Tuning a nanobody against ribosomal protein L7/L12

The target, 50S ribosomal protein L7/L12 from Bacillota or possibly one domain of it: MKTGLEGALSMLGLARRGGRVVSGDRAVLAACKSGQAQVILLARDASENTRRRFREAAARAGVAVQEVGDKVRFGEALGQSPRAVVAVTHRGFAKAVVERLASQPAGRPGGGEESLESD

The starting nanobody: QVQLVESGGGLVQAGGSLRLSCAASGRTSSIFSMGWFRQAQGKEREFVATIIWKNGNTYYTNSVKGRFTISRDDATNTVYLQMNSLKPEDTAIYYCAASTPENFYNIFLESSYDYWGQGTQVTVSS

Here is the predicted structure of the unmutated complex.
């Protein structure tokens, strides 16, 4: 089983092929508003305004945010151009994605605010 | 503005169980999630489990999954950690933590949690 960010992105790709992912600002905001969003992935290289906006939208929806990865890697996982924000819209896939993020290797050095390395 | 009080720590034999409690008081309407971190002697504090208050979704570190269960009581603003099948590796100080929506950006990072209890010792003997 792949773990960390790479495992999470692989699982995200599977969720997308199953029709359980929306990406991009408009679609993710709609998924939050409708109650479909189960977890939000937010690229670390998204603008500060984008990150703040989606943290607020997630809070309103009661949905966890994971600021991880980057726009290019999100796009690659989904077979799309770079994406700043992605929502998983299925509880089982959302749990699987987040569980892979929990597998960060012990003792990996962090630098600055972006120390969210894969396990 | 939010105070967290842990209880339920102690000494237990390997294979045993303990239930930790954490009661929140003060401005509890600001809480987005509540959960647990732990710190073993000589190690960095690490994430254990959290529950998102609004929807009840739970998340666990992999080493405790299937053995630990986090739950909540909305009426008393209390979170529980039921710890079963305890191992000596679970020995640590367990800290209750609570987040607010403004700073919650990663389930697993201490920096996403704004309020902290003083900790309760859990010791698992072999």
């Amino acid at each position: 089983m792949k773990t960390g960010l790479e495992g999470a992105l692989s699982m995200l790709g599977l969720a997308r092929r199953g029709g359980r992912v929306v990406s991009g600002d408009r679609a993710v905001l709609a998924a939050c508003k409708s109650g479909q969003a189960q977890v939000i992935l937010l690229a670390r290289d998204a603008s500060e305004n984008t990150r703040r906006r989606f943290r607020e939208a997630a809070a309103r929806a009661g949905v966890a945010v994971q600021e991880v990865g980057d726009k290019v890697r999100f796009g690659e996982a989904l077979g799309q151009s770079p994406r700043a924000v992605v929502a998983v819209t299925h509880r089982g896939f959302a749990k699987a994605v987040v569980e892979r993020l929990a597998s960060q290797p012990a003792g990996r050095p962090g630098g600055g605010e972006e120390s969210l390395e894969s396990d | 503005q939010v105070q967290l009080v842990e209880s339920g720590g102690g000494l237990v034999q390997a294979g045993g169980s303990l239930r930790l409690s954490c009661a929140a008081s003060g401005r509890t309407s600001s809480i987005f999630s509540m959960g647990w971190f732990r710190q073993a002697q000589g190690k960095e504090r690490e994430f254990v489990a959290t529950i998102i208050w609004k929807n009840g979704n739970t998340y666990y570190t992999n080493s405790v999954k299937g053995r630990f269960t986090i739950s909540r009581d909305d009426a008393t603003n209390t979170v529980y950690l039921q710890m079963n099948s305890l191992k000596p590796e679970d020995t640590a100080i367990y800290y209750c933590a609570a987040s607010t929506p403004e700073n919650f950006y990663n389930i697993f990072l201490e920096s996403s949690y704004d309020y902290w209890g003083q900790g309760t010792q859990v010791t698992v003997s072999s």

The site centres on a target strand, Val65 to Val68, and the loop before it, Gly62 to Ala64. Nearby helical surfaces present Arg55 and Ala59, and a stretch from Arg91 to Ala102. The binder approaches mainly with CDR2 and CDR3, and numbering runs sequentially along each chain. Every structure and binding effect here is a computed estimate, and nothing has been measured. Each round mutates the incumbent, the best design so far.

1. What happens with alanine in place of the binder's Ile107 and tryptophan in place of Phe108? The modelled interface deteriorates sharply. In CDR3, Ala107 keeps the backbone hydrogen bond to target Gln66 but no longer packs against that residue or Ala64. Trp108 trades target Val98 for Gln66 and Val68, and the binder shifts. The larger ring and some new contacts elsewhere apparently cannot make up for the lost packing.

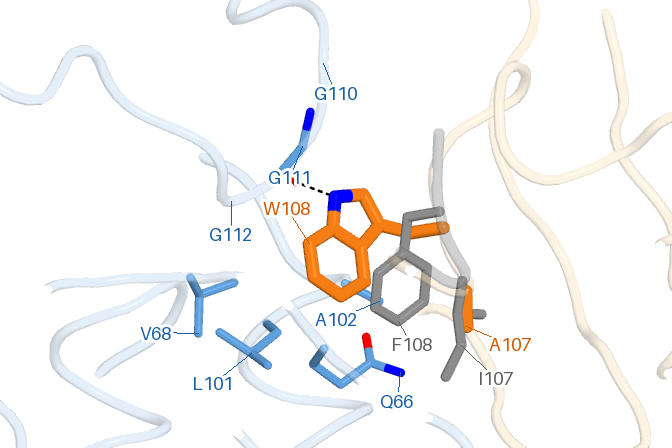
Alanine in place of Ile107 and tryptophan in place of Phe108 near target Gln66, Val68, Leu101 and Ala102, with old side chains gray, new ones orange and target residues blue. Each close-up shows one of several predicted models, with close polar atoms joined by dashes; only those that persist from model to model count as bonds in the text.

2. What about valine in place of the binder's Ile107, with serine in place of Glu110? The pair is predicted to be harmful. Val107 holds on to target Gln66 but exchanges Ala64 for Val98, and the pose moves. Glu110 has no stable partner, and serine only grazes the target's tail. Isoleucine's extra carbon may help it span this surface, though either mutation could be responsible.

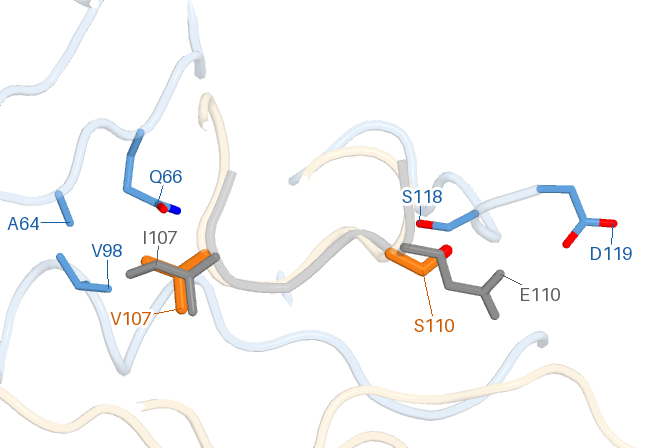
Valine in place of Ile107 and serine in place of Glu110, with target Ala64, Gln66, Val98, Ser118 and Asp119.

3. How does the binder fare with methionine in place of Asn57 and threonine in place of Tyr105? The modelled interface improves, and this becomes the incumbent. In CDR2, Asn57's hydrogen bond to target Arg91 gives way to methionine packing against Arg91 and Lys95, whose long hydrocarbon stems plausibly suit it. Thr105 preserves tyrosine's packing and backbone pairing with target Glu67. As the pose shifts, binder Tyr59 reaches target Lys95, and binder Asn55 swaps its bond to target Gly62 for one to Arg91.

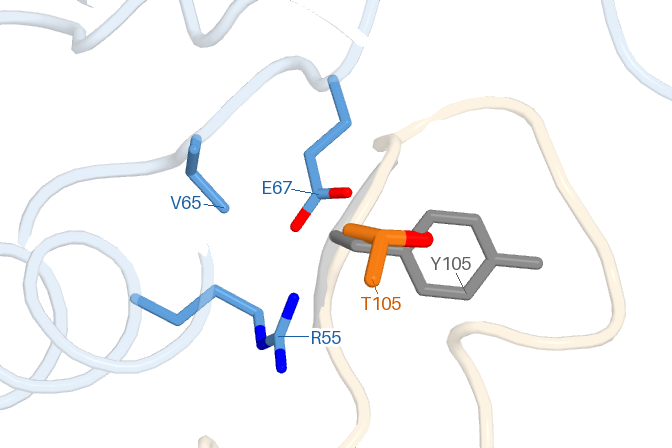
Threonine in place of Tyr105, with target Arg55, Val65 and Glu67.

4. What follows from glutamine in place of the binder's Thr58 and proline in place of Phe104? These mutations are predicted to be very harmful. Thr58 hydrogen-bonds to target Lys95 through both backbone and side chain, whereas glutamine scarcely reaches it. Pro104 leaves target Ala64 for Arg55 and Val65, while binder Thr105 loses its backbone pairing with target Glu67. Proline's constrained backbone may realign CDR3 along the strand.

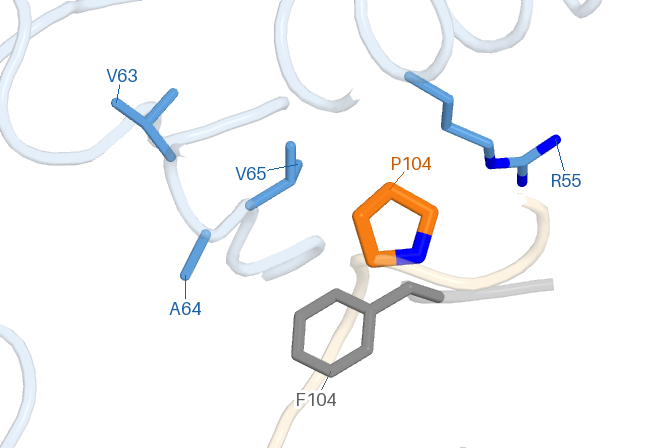
Proline in place of Phe104, with target Arg55, Val63, Ala64 and Val65.

5. And tyrosine in place of the binder's Thr58, with aspartate in place of Thr105? The modelled interface deteriorates greatly. Tyr58 rests against target Lys95 without threonine's hydrogen bonds. Asp105 keeps the backbone pairing but brings a negative charge close to target Glu67, and binder Asn106 loses its bond to target Gln66. Both repulsion and missing bonds are likely costs.

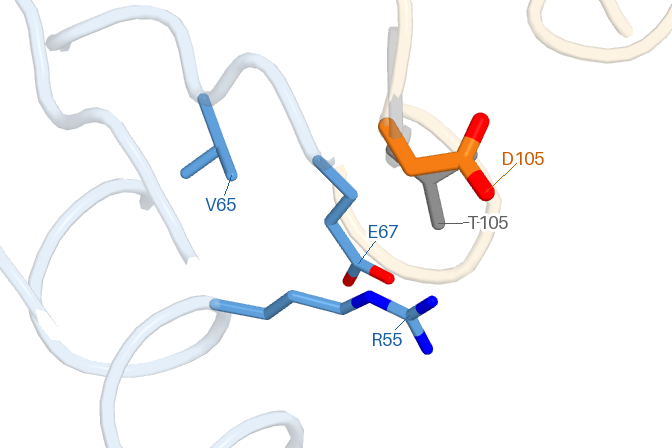
Aspartate in place of Thr105, with target Arg55, Val65 and Glu67.

6. What comes of threonine in place of the binder's Ile52 and asparagine in place of Pro101? The pair is predicted to be strongly harmful. Ile52 packs against target Ala64, which the smaller, more polar threonine only brushes. Asn101 still meets target Ala59, though without proline's rigidity. Binder Ile107 also slips off Ala64, so that small nonpolar residue seems to lose cover from both loops.

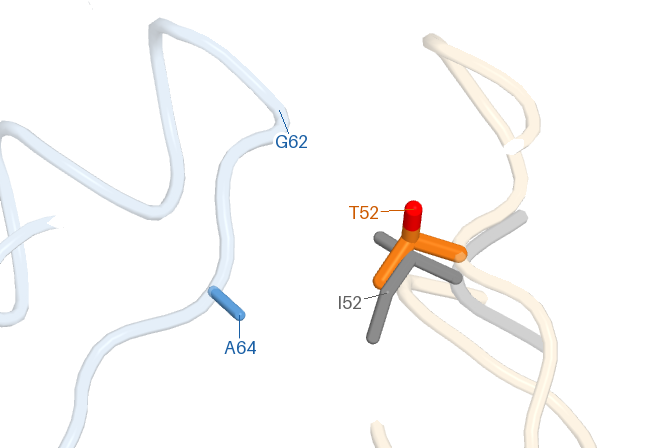
Threonine in place of Ile52, with target Gly62 and Ala64.

7. Suppose the binder has alanine in place of Asn55 and proline in place of Thr105: what then? The modelled interface deteriorates markedly. Ala55 loses the backbone hydrogen bond to target Arg91. Pro105 retains the contacts with target Glu67, but binder Ile107 stops packing on target Ala64 and Gln66. Asparagine and proline have unusual backbone preferences, so either change might reshape its loop.

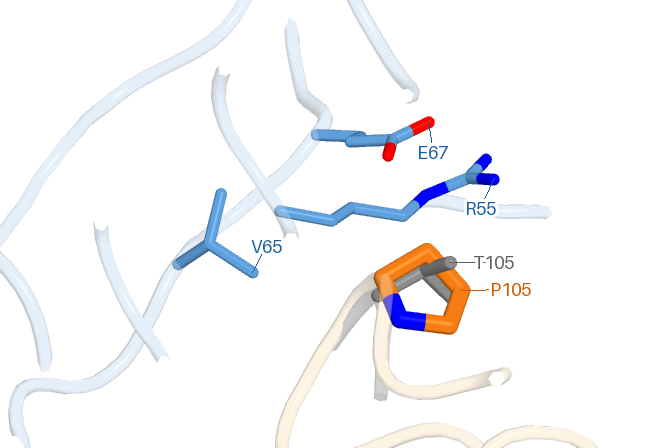
Proline in place of Thr105, with target Arg55, Val65 and Glu67.

8. What is the effect of tyrosine in place of both Phe104 and Thr105 in the binder? It is predicted to be harmful. Tyr104 lies on target Ala64 as phenylalanine does. The restored Tyr105 keeps target Glu67 and adds Arg55, while binder Ile107 moves from target Ala64 to Val98. With so much preserved, the contacts offer no clear explanation.

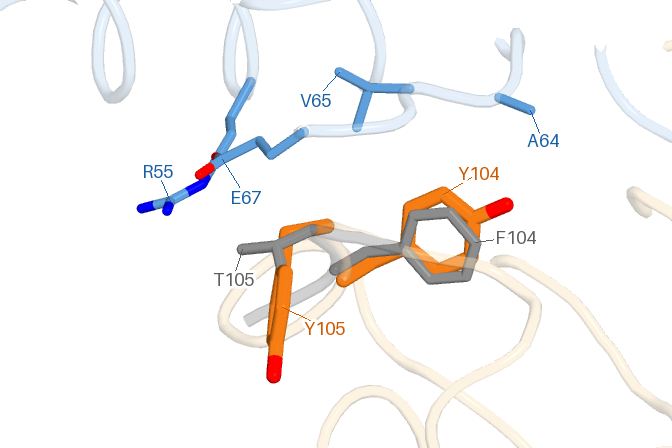
Tyrosine in place of Phe104 and Thr105, with target Arg55, Ala64, Val65 and Glu67.

9. How about aspartate in place of the binder's Asn55 and tyrosine in place of Asn106? The modelled interface deteriorates severely. Asp55 keeps the backbone bond to target Arg91 but forms no salt bridge. Tyr106 abandons the hydrogen bond to target Gln66 to pack against Val68 and Leu101, and binder Ile107 leaves target Ala64. A compact polar partner may suit Gln66 better than a ring does.

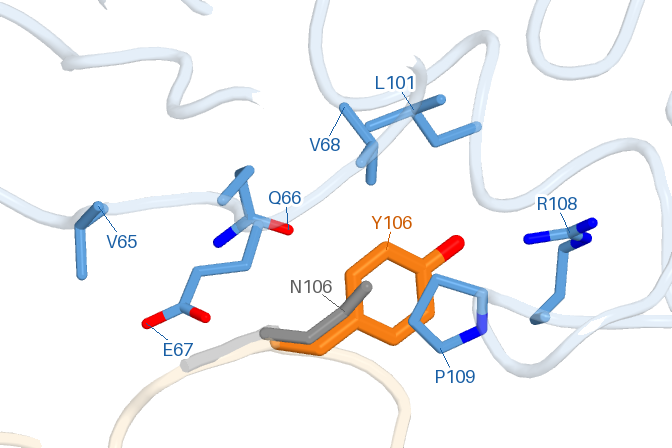
Tyrosine in place of Asn106, with target Gln66, Glu67, Val68 and Leu101.

10. Where do alanine in place of the binder's Ile52 and isoleucine in place of Thr58 lead? They are predicted to be very harmful. Ala52 loses target Ala64 and finds no other stable contact. Ile58 branches like threonine but lacks its hydroxyl, and the hydrogen bonds to target Lys95 disappear. The pose shifts, presumably because CDR2 has loosened its hold at both spots.

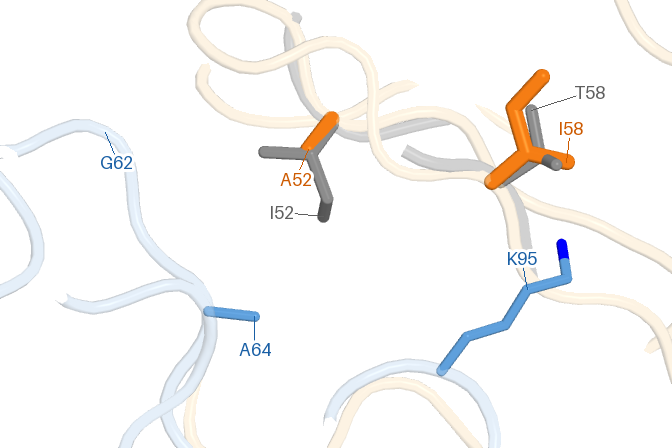
Alanine in place of Ile52 and isoleucine in place of Thr58, with target Gly62, Ala64 and Lys95.

11. What if the binder carries methionine in place of both Tyr59 and Phe108? The modelled interface deteriorates substantially. Met59 keeps target Val98 but loses Lys95. Met108 touches the same target residues as phenylalanine, Val98, Leu101 and Ala102, while binder Ile107 loses target Ala64. Flexible chains may fit this helix less snugly than rings, although the two effects cannot be separated.

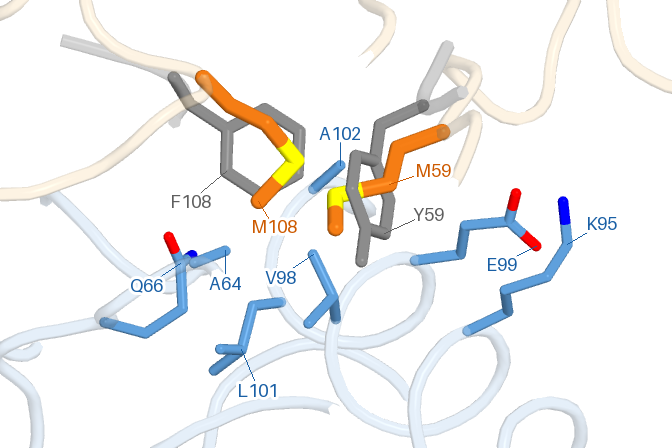
Methionine in place of Tyr59 and Phe108, with target Lys95, Val98, Leu101 and Ala102.

12. What do phenylalanine in place of the binder's Ile52 and isoleucine in place of Leu109 bring? They are predicted to be helpful, and both pass into the new incumbent. Phe52 extends isoleucine's packing on target Ala64 to Val63, and binder Phe104 gains target Val65. Position 109 has no stable target contact before or after. Fuller cover of the nonpolar loop is a plausible reason, though an indirect effect of Ile109 remains possible.

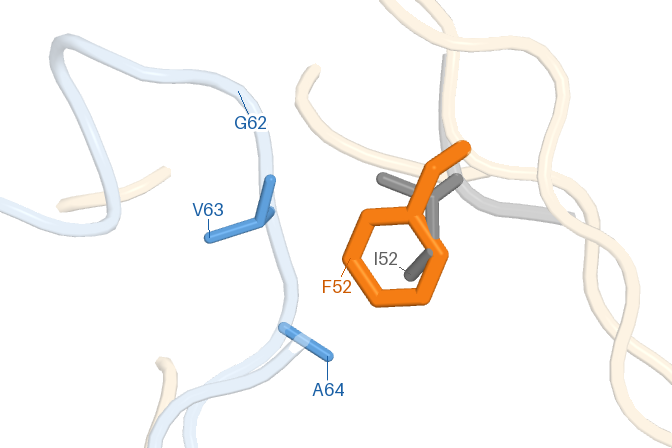
Phenylalanine in place of Ile52, with target Gly62, Val63 and Ala64.

13. How does the design respond to serine in place of the binder's Lys54 and isoleucine in place of Phe108? The pair is predicted to be harmless but no better, so the incumbent stays. Ser54 keeps target Gly62 and loses the bond to Arg60's backbone. Ile108 gives up target Val98 and Leu101, retaining Ala102. New contacts to Ala102 from the binder's framework residues Phe47 and Thr61 may compensate. Binder Ile107 leaves target Ala64 here too, so that loss need not be costly.

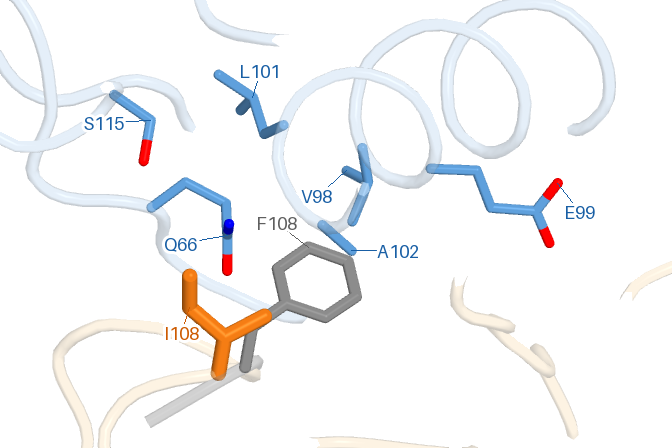
Isoleucine in place of Phe108, with target Val98, Leu101 and Ala102.

14. What results from arginine in place of the binder's Thr58 and asparagine in place of Tyr59? The modelled interface deteriorates. Arg58 loses threonine's hydrogen bonds and makes only glancing contact with target Lys95, a fellow positive residue. Asn59 retains only target Val98, and binder Met57 also lets go of Lys95. The loss of nearly all contact with that lysine is a likely cause.

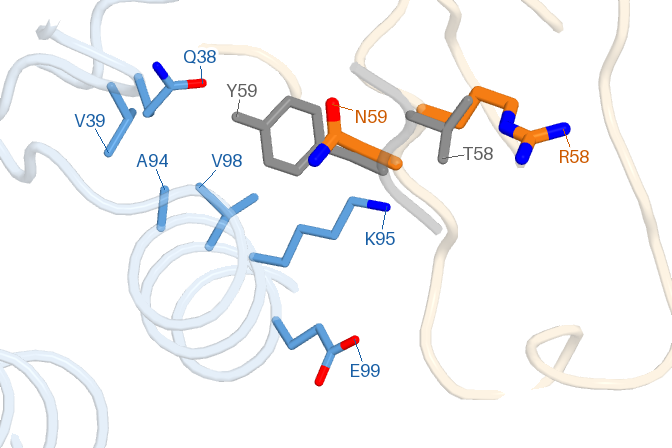
Arginine in place of Thr58 and asparagine in place of Tyr59, with target Lys95, Val98 and Glu99.

15. What about isoleucine in place of the binder's Thr105 and phenylalanine in place of Ile107? This combination is predicted to be highly harmful. Ile105 still packs on target Glu67 but loses the backbone pairing. Phe107 drops target Ala64 and the backbone bond to Gln66, reaching toward Val98 and Ala102, while binder Phe108 loses Val98. The added bulk seems to disturb CDR3's fit along the strand.

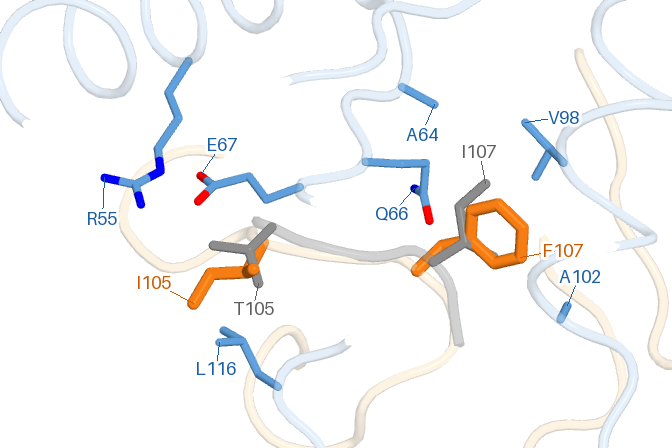
Isoleucine in place of Thr105 and phenylalanine in place of Ile107, with target Ala64, Gln66, Glu67, Val98 and Ala102.

16. What changes with tyrosine in place of the binder's Phe32 and aspartate in place of Met57? The mutations are predicted to be harmless, with no gain, and are not kept. In CDR1, Tyr32 keeps target Ala59, trades Gly62 for Val63 and hydrogen-bonds to Val63's backbone. Asp57 exchanges packing on target Arg91 and Lys95 for a salt bridge to Arg91, while binder Tyr59 loses Lys95. The new polar contacts appear to balance the losses.

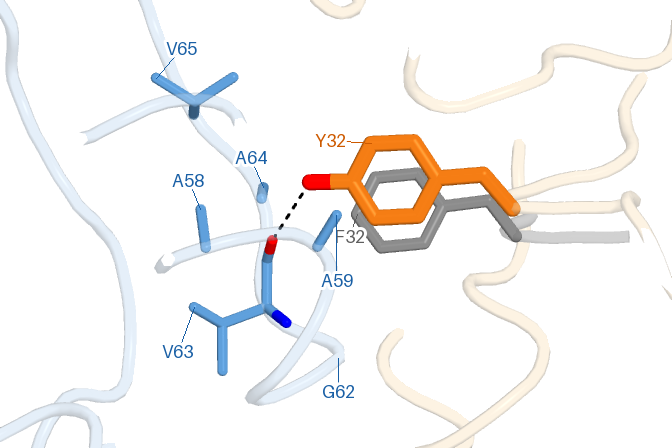
Tyrosine in place of Phe32, with target Ala59, Gly62, Val63 and Ala64.

The best design comes from round 12 and carries Phe52, Met57, Thr105 and Ile109. Its interface is confidently modelled and predicted to be far better than the starting one.

Its sequence: QVQLVESGGGLVQAGGSLRLSCAASGRTSSIFSMGWFRQAQGKEREFVATIFWKNGMTYYTNSVKGRFTISRDDATNTVYLQMNSLKPEDTAIYYCAASTPENFTNIFIESSYDYWGQGTQVTVSS

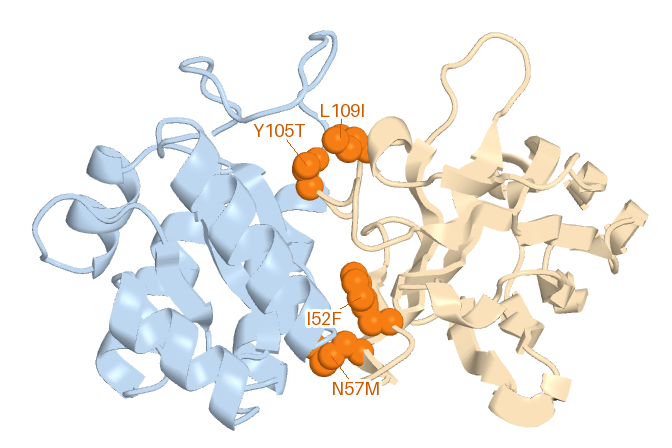
The final complex, with the target pale blue, the binder pale orange and side chains that differ from the start as orange spheres.

What does this target want? Since the mutations come in pairs, each preference is an inference. The predictions favor broad nonpolar cover of target Gly62 to Val65, supplied by binder Phe32, Phe52 and Phe104. Along the strand they favor binder Thr105 pairing with target Glu67, and Asn106 and Ile107 bonding to target Gln66.

On the helix, they favor binder Thr58, small and hydroxyl-bearing, at target Lys95, flanked by Met57 and aromatic Tyr59. Binder Phe108 supplies a hydrophobic partner for target Val98, Leu101 and Ala102. Binder positions 32, 54, 57 and 108 show some latitude in the combinations tried. The predictions weigh against shrinking position 52, replacing Thr58, resizing Ile107, placing proline at 104 or 105, and setting an acid beside target Glu67.